How does a nanobody grip a patch where oily side chains lie among acids and amides? It has to cover the greasy parts without stranding the polar groups that it cuts off from water. The strands and loops of this target, a DUF4926 domain-containing protein from Comamonadaceae, pose just that problem. All structures and binding effects here are computed predictions, not laboratory measurements.

The target's sequence is: MISTMPDWAKGVKLGDYLTVQQEFLTRGGEQGQVVLVNEEGAGIDFFCDVNGNPKGLPSIEFWEWGEIIPV

The starting nanobody is: DVQLVESGGGLVQAGGSLRLSCAASGFTFSIFNMYWGRQAPGKGREWVSGINSNGNSTAYASSVKGRFTISRDNAKNTLYLQMNNLKPEDTALYYCARVGASSSGYDITYYWGQGTQVTVSS

Numbering runs sequentially along each chain, without an antibody scheme. Edits are always made to the template, the best nanobody so far.

What does Asp107Ser do in CDR3?

Computed binding stays about level. The edit swaps a negative charge for a small hydroxyl, but neither the starting nanobody nor this variant can be placed reliably on the target. The template stands.

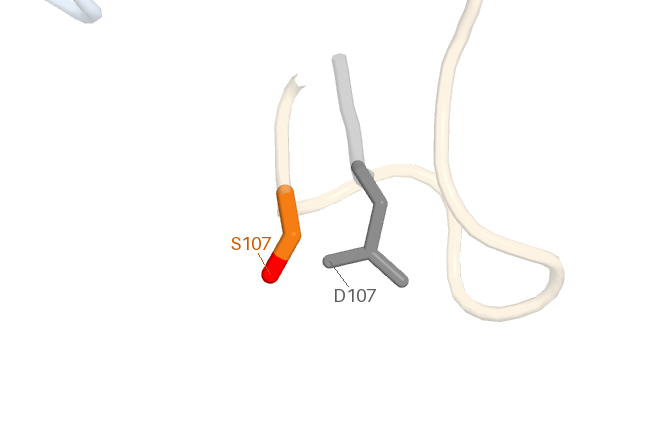
Asp107Ser has no target residue near enough to draw; close-ups show old side chains in gray, new ones in orange and target residues in blue. Each close-up shows one of several predicted models, with close polar atoms joined by dashes; the description keeps to bonds found in a majority of the models.

What about Tyr106Phe, one position earlier?

Predicted affinity is essentially unchanged. Removing the ring's hydroxyl still yields no dependable complex, so there are no contacts to compare, and the edit is dropped.

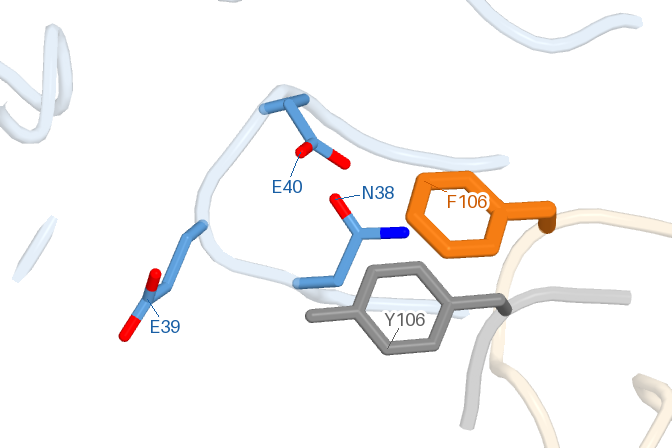
Tyr106Phe near target Asn38, Glu39 and Glu40.

What happens when Ser57His in CDR2 joins Ala101Met and Tyr106Thr in CDR3?

Computed binding goes up, and this variant becomes the template. A credible complex appears, with His57 against target Phe47, Cys48, Gly52 and Pro54. Met101 lies across target Leu36, Gly43, Ile60, Glu61 and Phe62, a largely nonpolar patch that plausibly suits its flexible, oily side chain. Thr106 makes no lasting contact, though the three edits cannot be credited separately.

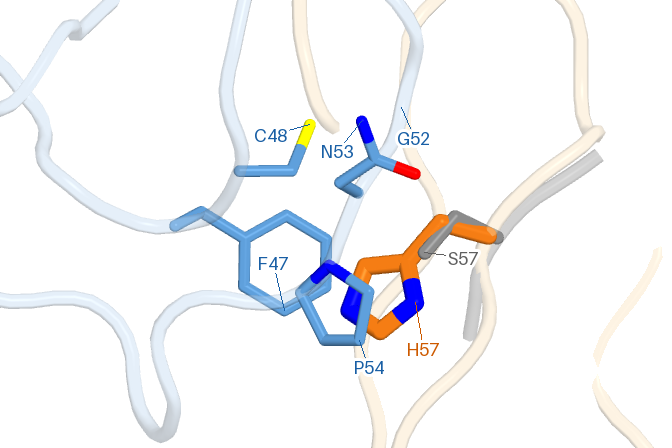
Ser57His beside target Phe47, Cys48, Gly52 and Pro54.

How does His57Gly fare?

Predicted affinity increases, and Gly57 is kept. The histidine's packing gives way to a light touch on target Phe47 and Gly52, and binder Asn56 loses its hydrogen bond to the backbone of target Asn51. Lost contacts do not explain a gain; perhaps glycine relieves crowding or strain in CDR2.

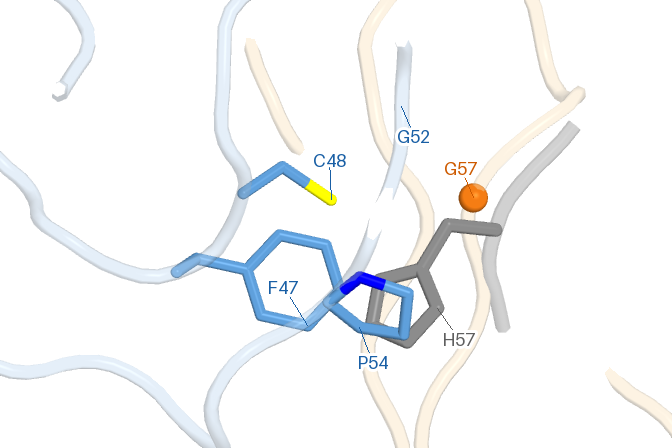
His57Gly with target Phe47, Cys48, Gly52 and Pro54.

What comes of combining Asn52Phe, Gly100Tyr and Gly105Val?

Computed binding goes down sharply, so the template stays. Its Asn52 rests on target Phe47 and Cys48, Gly100 skims target Val35 and Ile60, and Gly105 grazes target Leu36, Asn38 and Phe62. The variant has no reliable placement. All three edits add bulk near the target, and any might obstruct the fit.

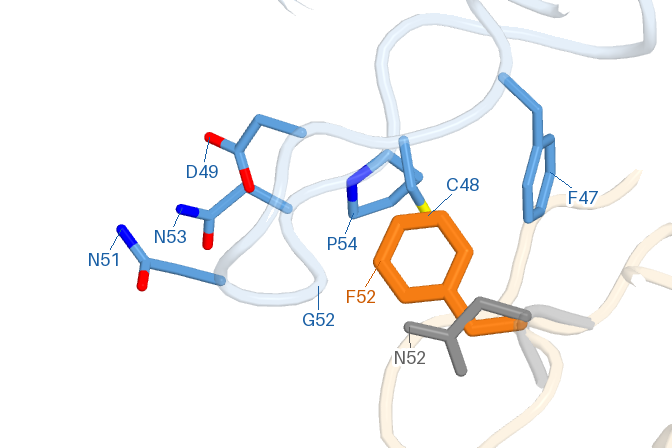
Asn52Phe, laid onto the earlier design's pose, near target Phe47, Cys48 and Gly52.

Does Ser104Gly change anything?

Predicted affinity decreases, and serine is retained. The backbone of Ser104 hydrogen-bonds to target Asn38, which glycine only brushes. Glycine has the same backbone groups, so its extra flexibility may let the loop slip out of bonding position.

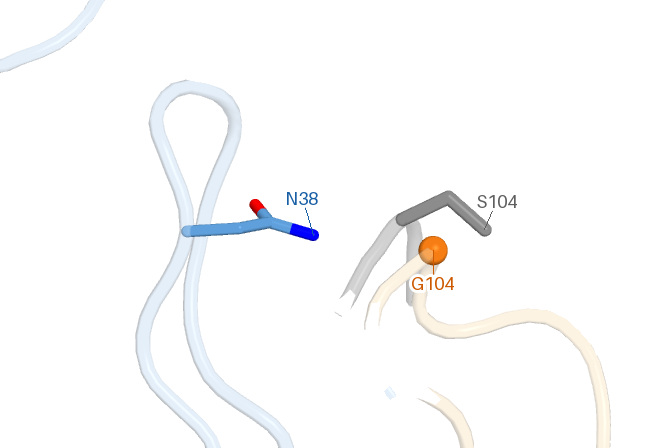
Ser104Gly next to target Asn38.

How do Asn52Ser, Met101Phe and Ser102Arg work out together?

Predicted affinity decreases steeply, and none is kept. In the template, Asn52 meets target Phe47 and Cys48, Met101 covers the patch around target Leu36 and Phe62, and Ser102 just reaches that leucine. No trustworthy complex remains. A rigid ring may fit less readily than methionine, but the shortened residue or the new charge could also be responsible.

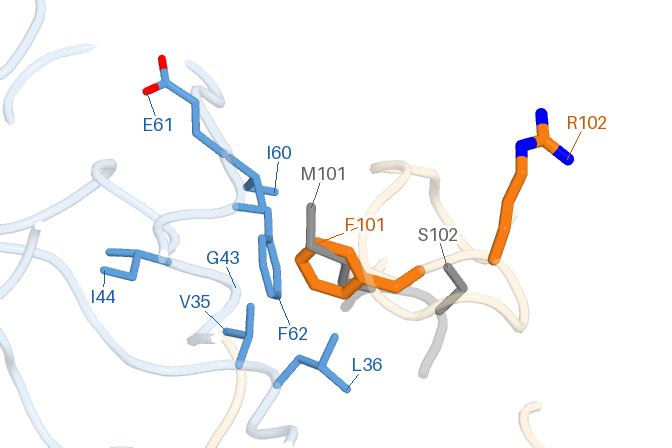
Met101Phe and Ser102Arg by target Leu36, Ile60 and Phe62.

What about Tyr35Trp in CDR1 with Gly105Glu?

Computed binding goes far down, leaving the template in place. Tyr35 hydrogen-bonds to target Asp45 and lies against target Phe47 and Pro58, whereas the variant cannot be confidently positioned. Tryptophan is larger and lacks the hydroxyl, and glutamate adds charge where glycine skirted target Leu36 and Phe62. Either could hurt.

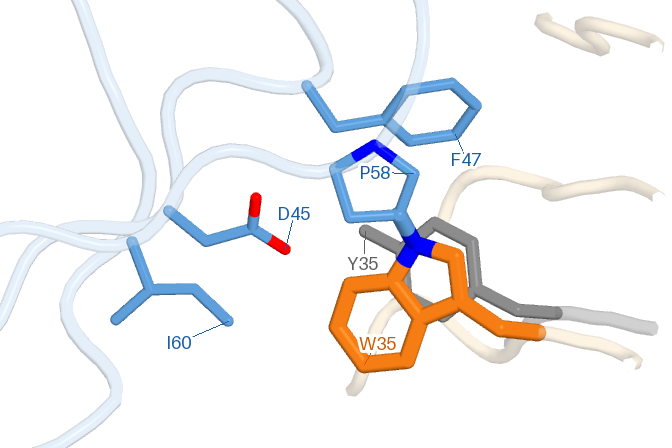
Tyr35Trp among target Asp45, Phe47, Pro58 and Ile60.

What is the effect of Asn56Asp in CDR2?

Computed binding goes down, so asparagine stays. Asn56 lightly touches target Asn51 and Gly52, while aspartate grazes only the glycine. Such faint contacts explain little, though a new negative charge may be unwelcome near this acidic target.

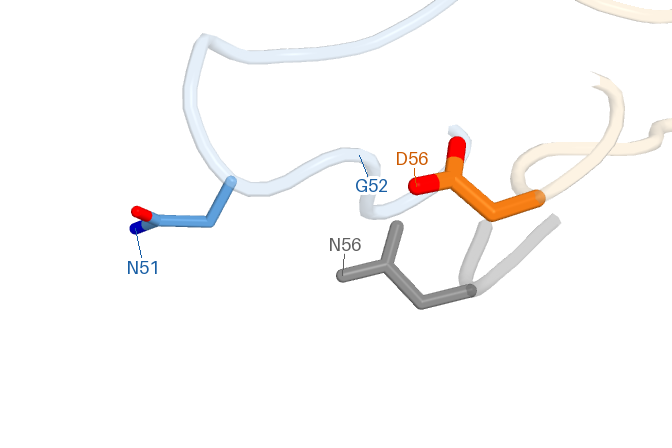
Asn56Asp beside target Asn51 and Gly52.

Where do Asn33Gly, Ser103Ile and Ser104Tyr lead?

Predicted affinity decreases greatly, and the variant is set aside. Asn33 in CDR1 hydrogen-bonds to target Gln33 through both backbone and side chain and leans on target Phe47. Both serines make backbone hydrogen bonds to target Asn38. With no convincing complex left, one can only infer that a looser CDR1 or a bulkier CDR3 disturbs these anchors.

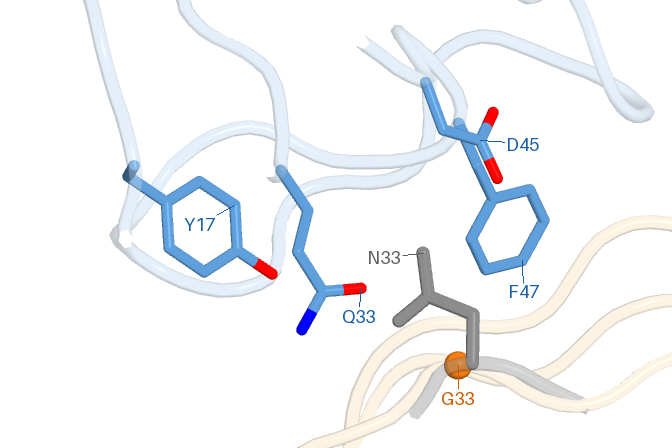
Asn33Gly with target Tyr17, Gln33, Asp45 and Phe47.

And Asn33Phe on its own?

Computed binding goes up, making this the template. Phe33 keeps the backbone hydrogen bond to target Gln33 and spreads over target Tyr17, Gln33, Asp45, Phe47 and Cys48. In this template, broader packing seems to outweigh losing the side-chain hydrogen bond and the contact of binder Asn52 with target Phe47.

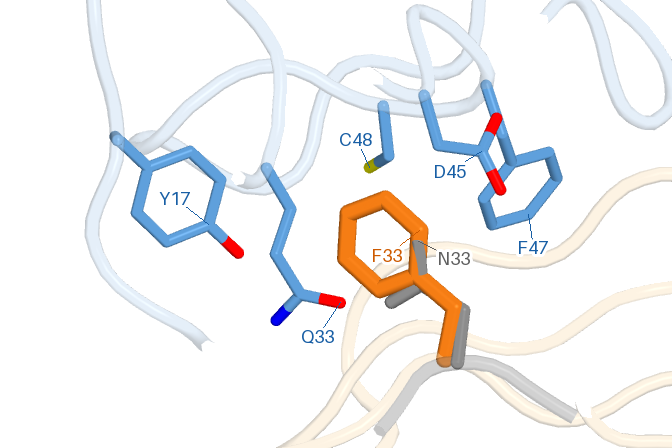
Asn33Phe among target Tyr17, Gln33, Asp45, Phe47 and Cys48.

What do Val99Pro and Ile108Val do to CDR3?

Predicted affinity increases, and both edits carry forward. Position 99 trades target Pro58 for Val35 while keeping Ile60. Ile108 packed only against target Ile60, yet the smaller Val108 also reaches target Leu36, Gly43, Glu61 and Phe62. This suggests a rearranged loop, perhaps helped by proline's constrained backbone, although neither edit is tested alone.

Elsewhere, binder Phe32 gains target Val35, binder Ser102 settles on target Leu36, and binder Asn52 hydrogen-bonds to the backbone of target Gly52. Binder Phe33 loses target Tyr17 and its backbone bond to target Gln33, and framework Trp47 leaves target Leu57.

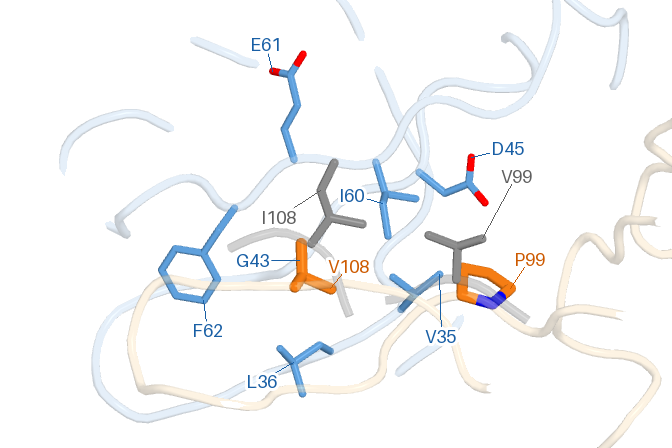
Ile108Val and Val99Pro, with the old binder laid onto the new pose, near target Val35, Leu36, Ile60 and Phe62.

How does Phe32Ile compare?

Computed binding goes down, and phenylalanine remains. Its ring rests on target Val35, whereas isoleucine only skims target Leu14 and Gln33. The contacts just lost by binder Phe33 and Trp47 return, but those just gained by binder Asn52 and Ser102 disappear, as does a backbone hydrogen bond from binder Gly105 to target Asn38. The ring may help seat the whole interface.

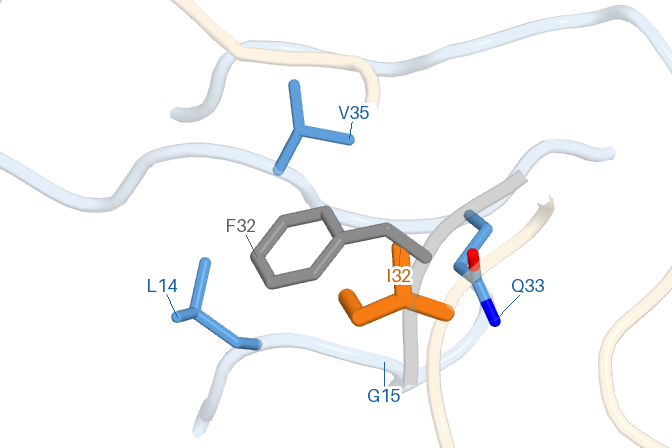
Phe32Ile near target Leu14, Gln33 and Val35.

What happens with Ala59Val and Pro99Lys?

A large decrease in predicted affinity follows, and both are discarded. Ala59 sits against target Phe47, and Pro99 against target Val35 and Ile60, but the variant finds no dependable seat. Valine may crowd the ring, or lysine may bring charge onto oily surface while freeing the backbone.

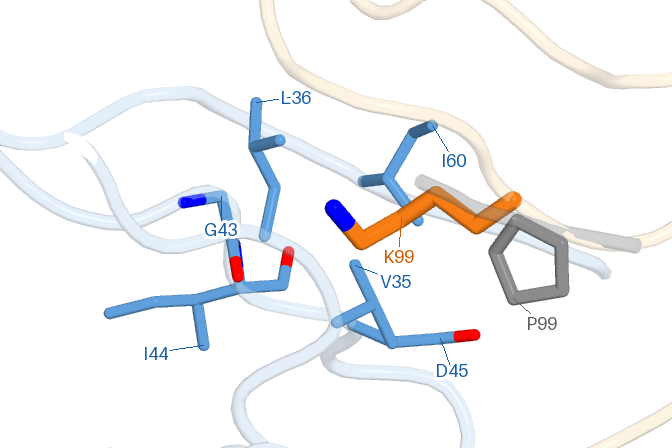
Pro99Lys, laid onto the earlier design's pose, by target Val35, Asp45 and Ile60.

What about Gly57Trp paired with Val108Leu?

Computed binding goes down heavily, so the template holds. Gly57 lies just within reach of target Gly52 and Pro54, and Val108 occupies the patch around target Ile60 and Phe62. The variant's placement is uncertain. Both edits enlarge a residue, so crowding at either spot is plausible.

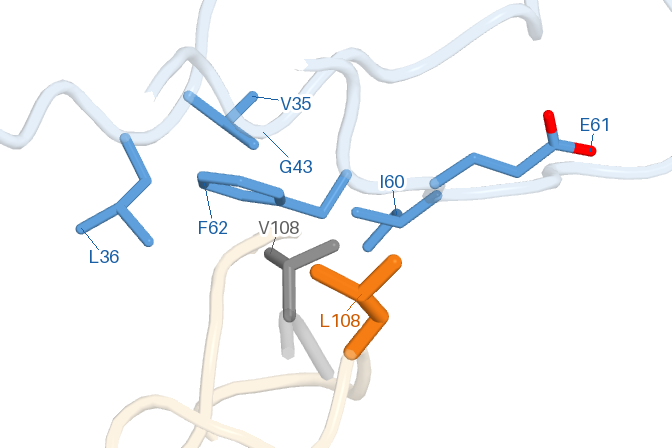
Val108Leu with target Leu36, Gly43, Ile60 and Phe62.

What does Ser102Lys bring?

Predicted affinity holds about steady, and serine stays. Lysine contacts target Leu36 as serine does. Binder Pro99 gains contact with target Asp45 while binder Gly105 loses its bond to target Asn38, changes that may offset each other.

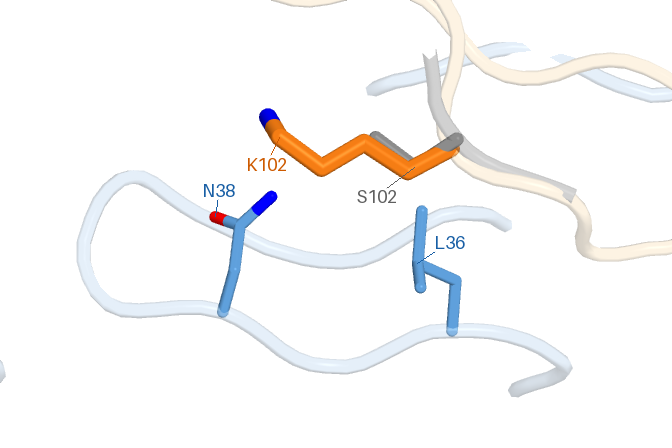
Ser102Lys beside target Leu36 and Asn38.

How do Tyr35Leu and Ile51Val fare?

Predicted affinity decreases sharply, and neither is adopted. The variant has no credible complex. Leucine cannot reproduce the hydrogen bond from Tyr35 to target Asp45, whereas Ile51 only brushes target Phe47. Losing the tyrosine is the likelier cause, though that edit is not isolated.

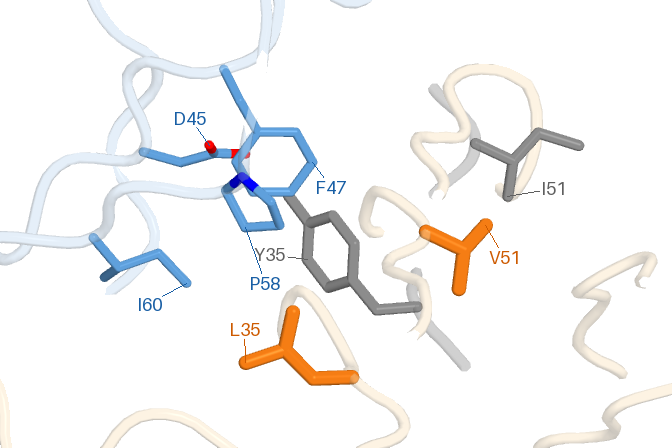
Tyr35Leu and Ile51Val near target Asp45, Phe47 and Pro58.

What is the effect of Gly50Leu in CDR2?

Computed binding goes down steeply, and glycine is retained. Gly50 makes only glancing contact with target Phe47, yet leucine alone leaves the nanobody without a reliable placement. The absence of a side chain probably leaves room for the target's ring.

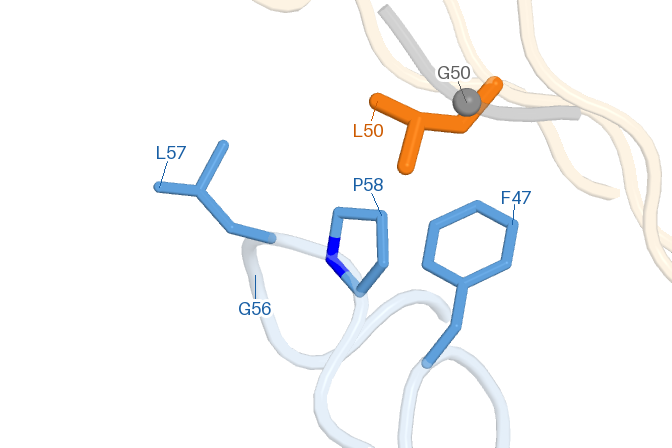
Gly50Leu by target Phe47, Leu57 and Pro58.

What does Phe33Asn do in the present template?

Computed binding is about the same, so Phe33 stays. The ring covers target Gln33, Asp45, Phe47 and Cys48, while asparagine keeps the Phe47 contact and hydrogen-bonds to Asp45. Binder Pro99 also trades target Ile60 for Asp45. Phenylalanine's earlier advantage apparently depends on its surroundings, which have changed with the CDR3 edits.

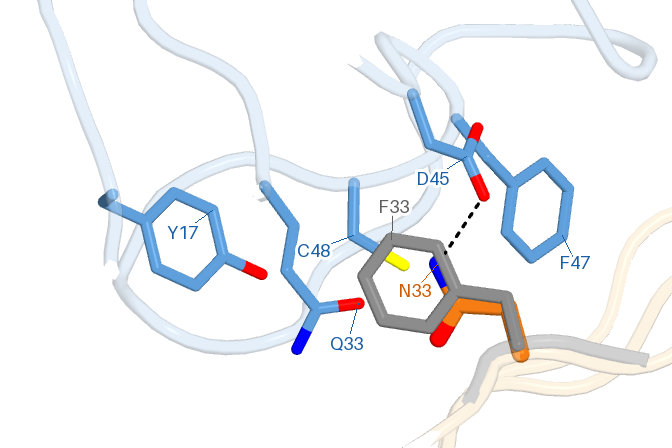
Phe33Asn among target Gln33, Asp45, Phe47 and Cys48.

Which design comes out best?

It is the template carrying Asn33Phe, Ser57Gly, Val99Pro, Ala101Met, Tyr106Thr and Ile108Val. Its predicted affinity is far above that of the start, and its modelled interface is moderately confident.

Its sequence is: DVQLVESGGGLVQAGGSLRLSCAASGFTFSIFFMYWGRQAPGKGREWVSGINSNGNGTAYASSVKGRFTISRDNAKNTLYLQMNNLKPEDTALYYCARPGMSSSGTDVTYYWGQGTQVTVSS

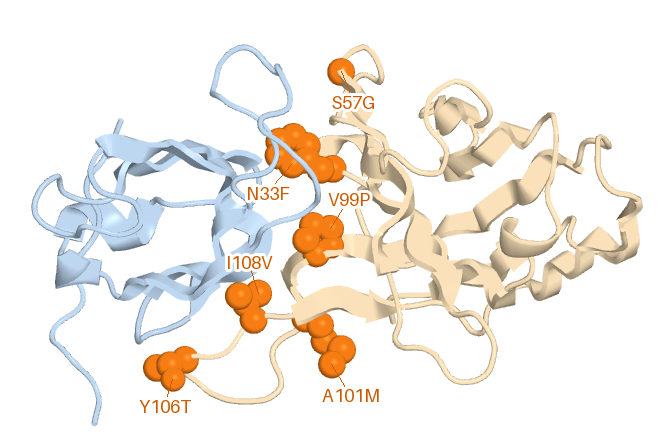
The whole final complex, with the target pale blue, the binder pale orange and side chains that differ from the start as orange spheres.

So what does this target want from a binder?

The predictions favor compact nonpolar side chains over the target's oily strands: binder Pro99 on target Val35 and Ile60, and binder Val108 among target Leu36, Ile60 and Phe62. Binder Ser102, Thr106 and Tyr110 extend that cover. They also favor an aromatic ring at binder position 32 and appear to favor tyrosine at 35, which pairs packing with a hydrogen bond to target Asp45. Position 33 accepts phenylalanine or asparagine in the final setting.

Hydrogen bonds involving backbone complete the modelled interface, joining binder Ile31, Asn52 and Gly105 to target Gln33, Gly52 and Asn38, respectively. Near target Phe47 and its loop, the predictions favor a lean CDR2, with glycine at 50 and 57. They disfavor leucine at binder position 50, aspartate at 56, isoleucine at 32 and glycine at 104. Extra bulk at 52, 59, 99, 100, 105 or 108 also looks risky, though that evidence comes only from combined edits.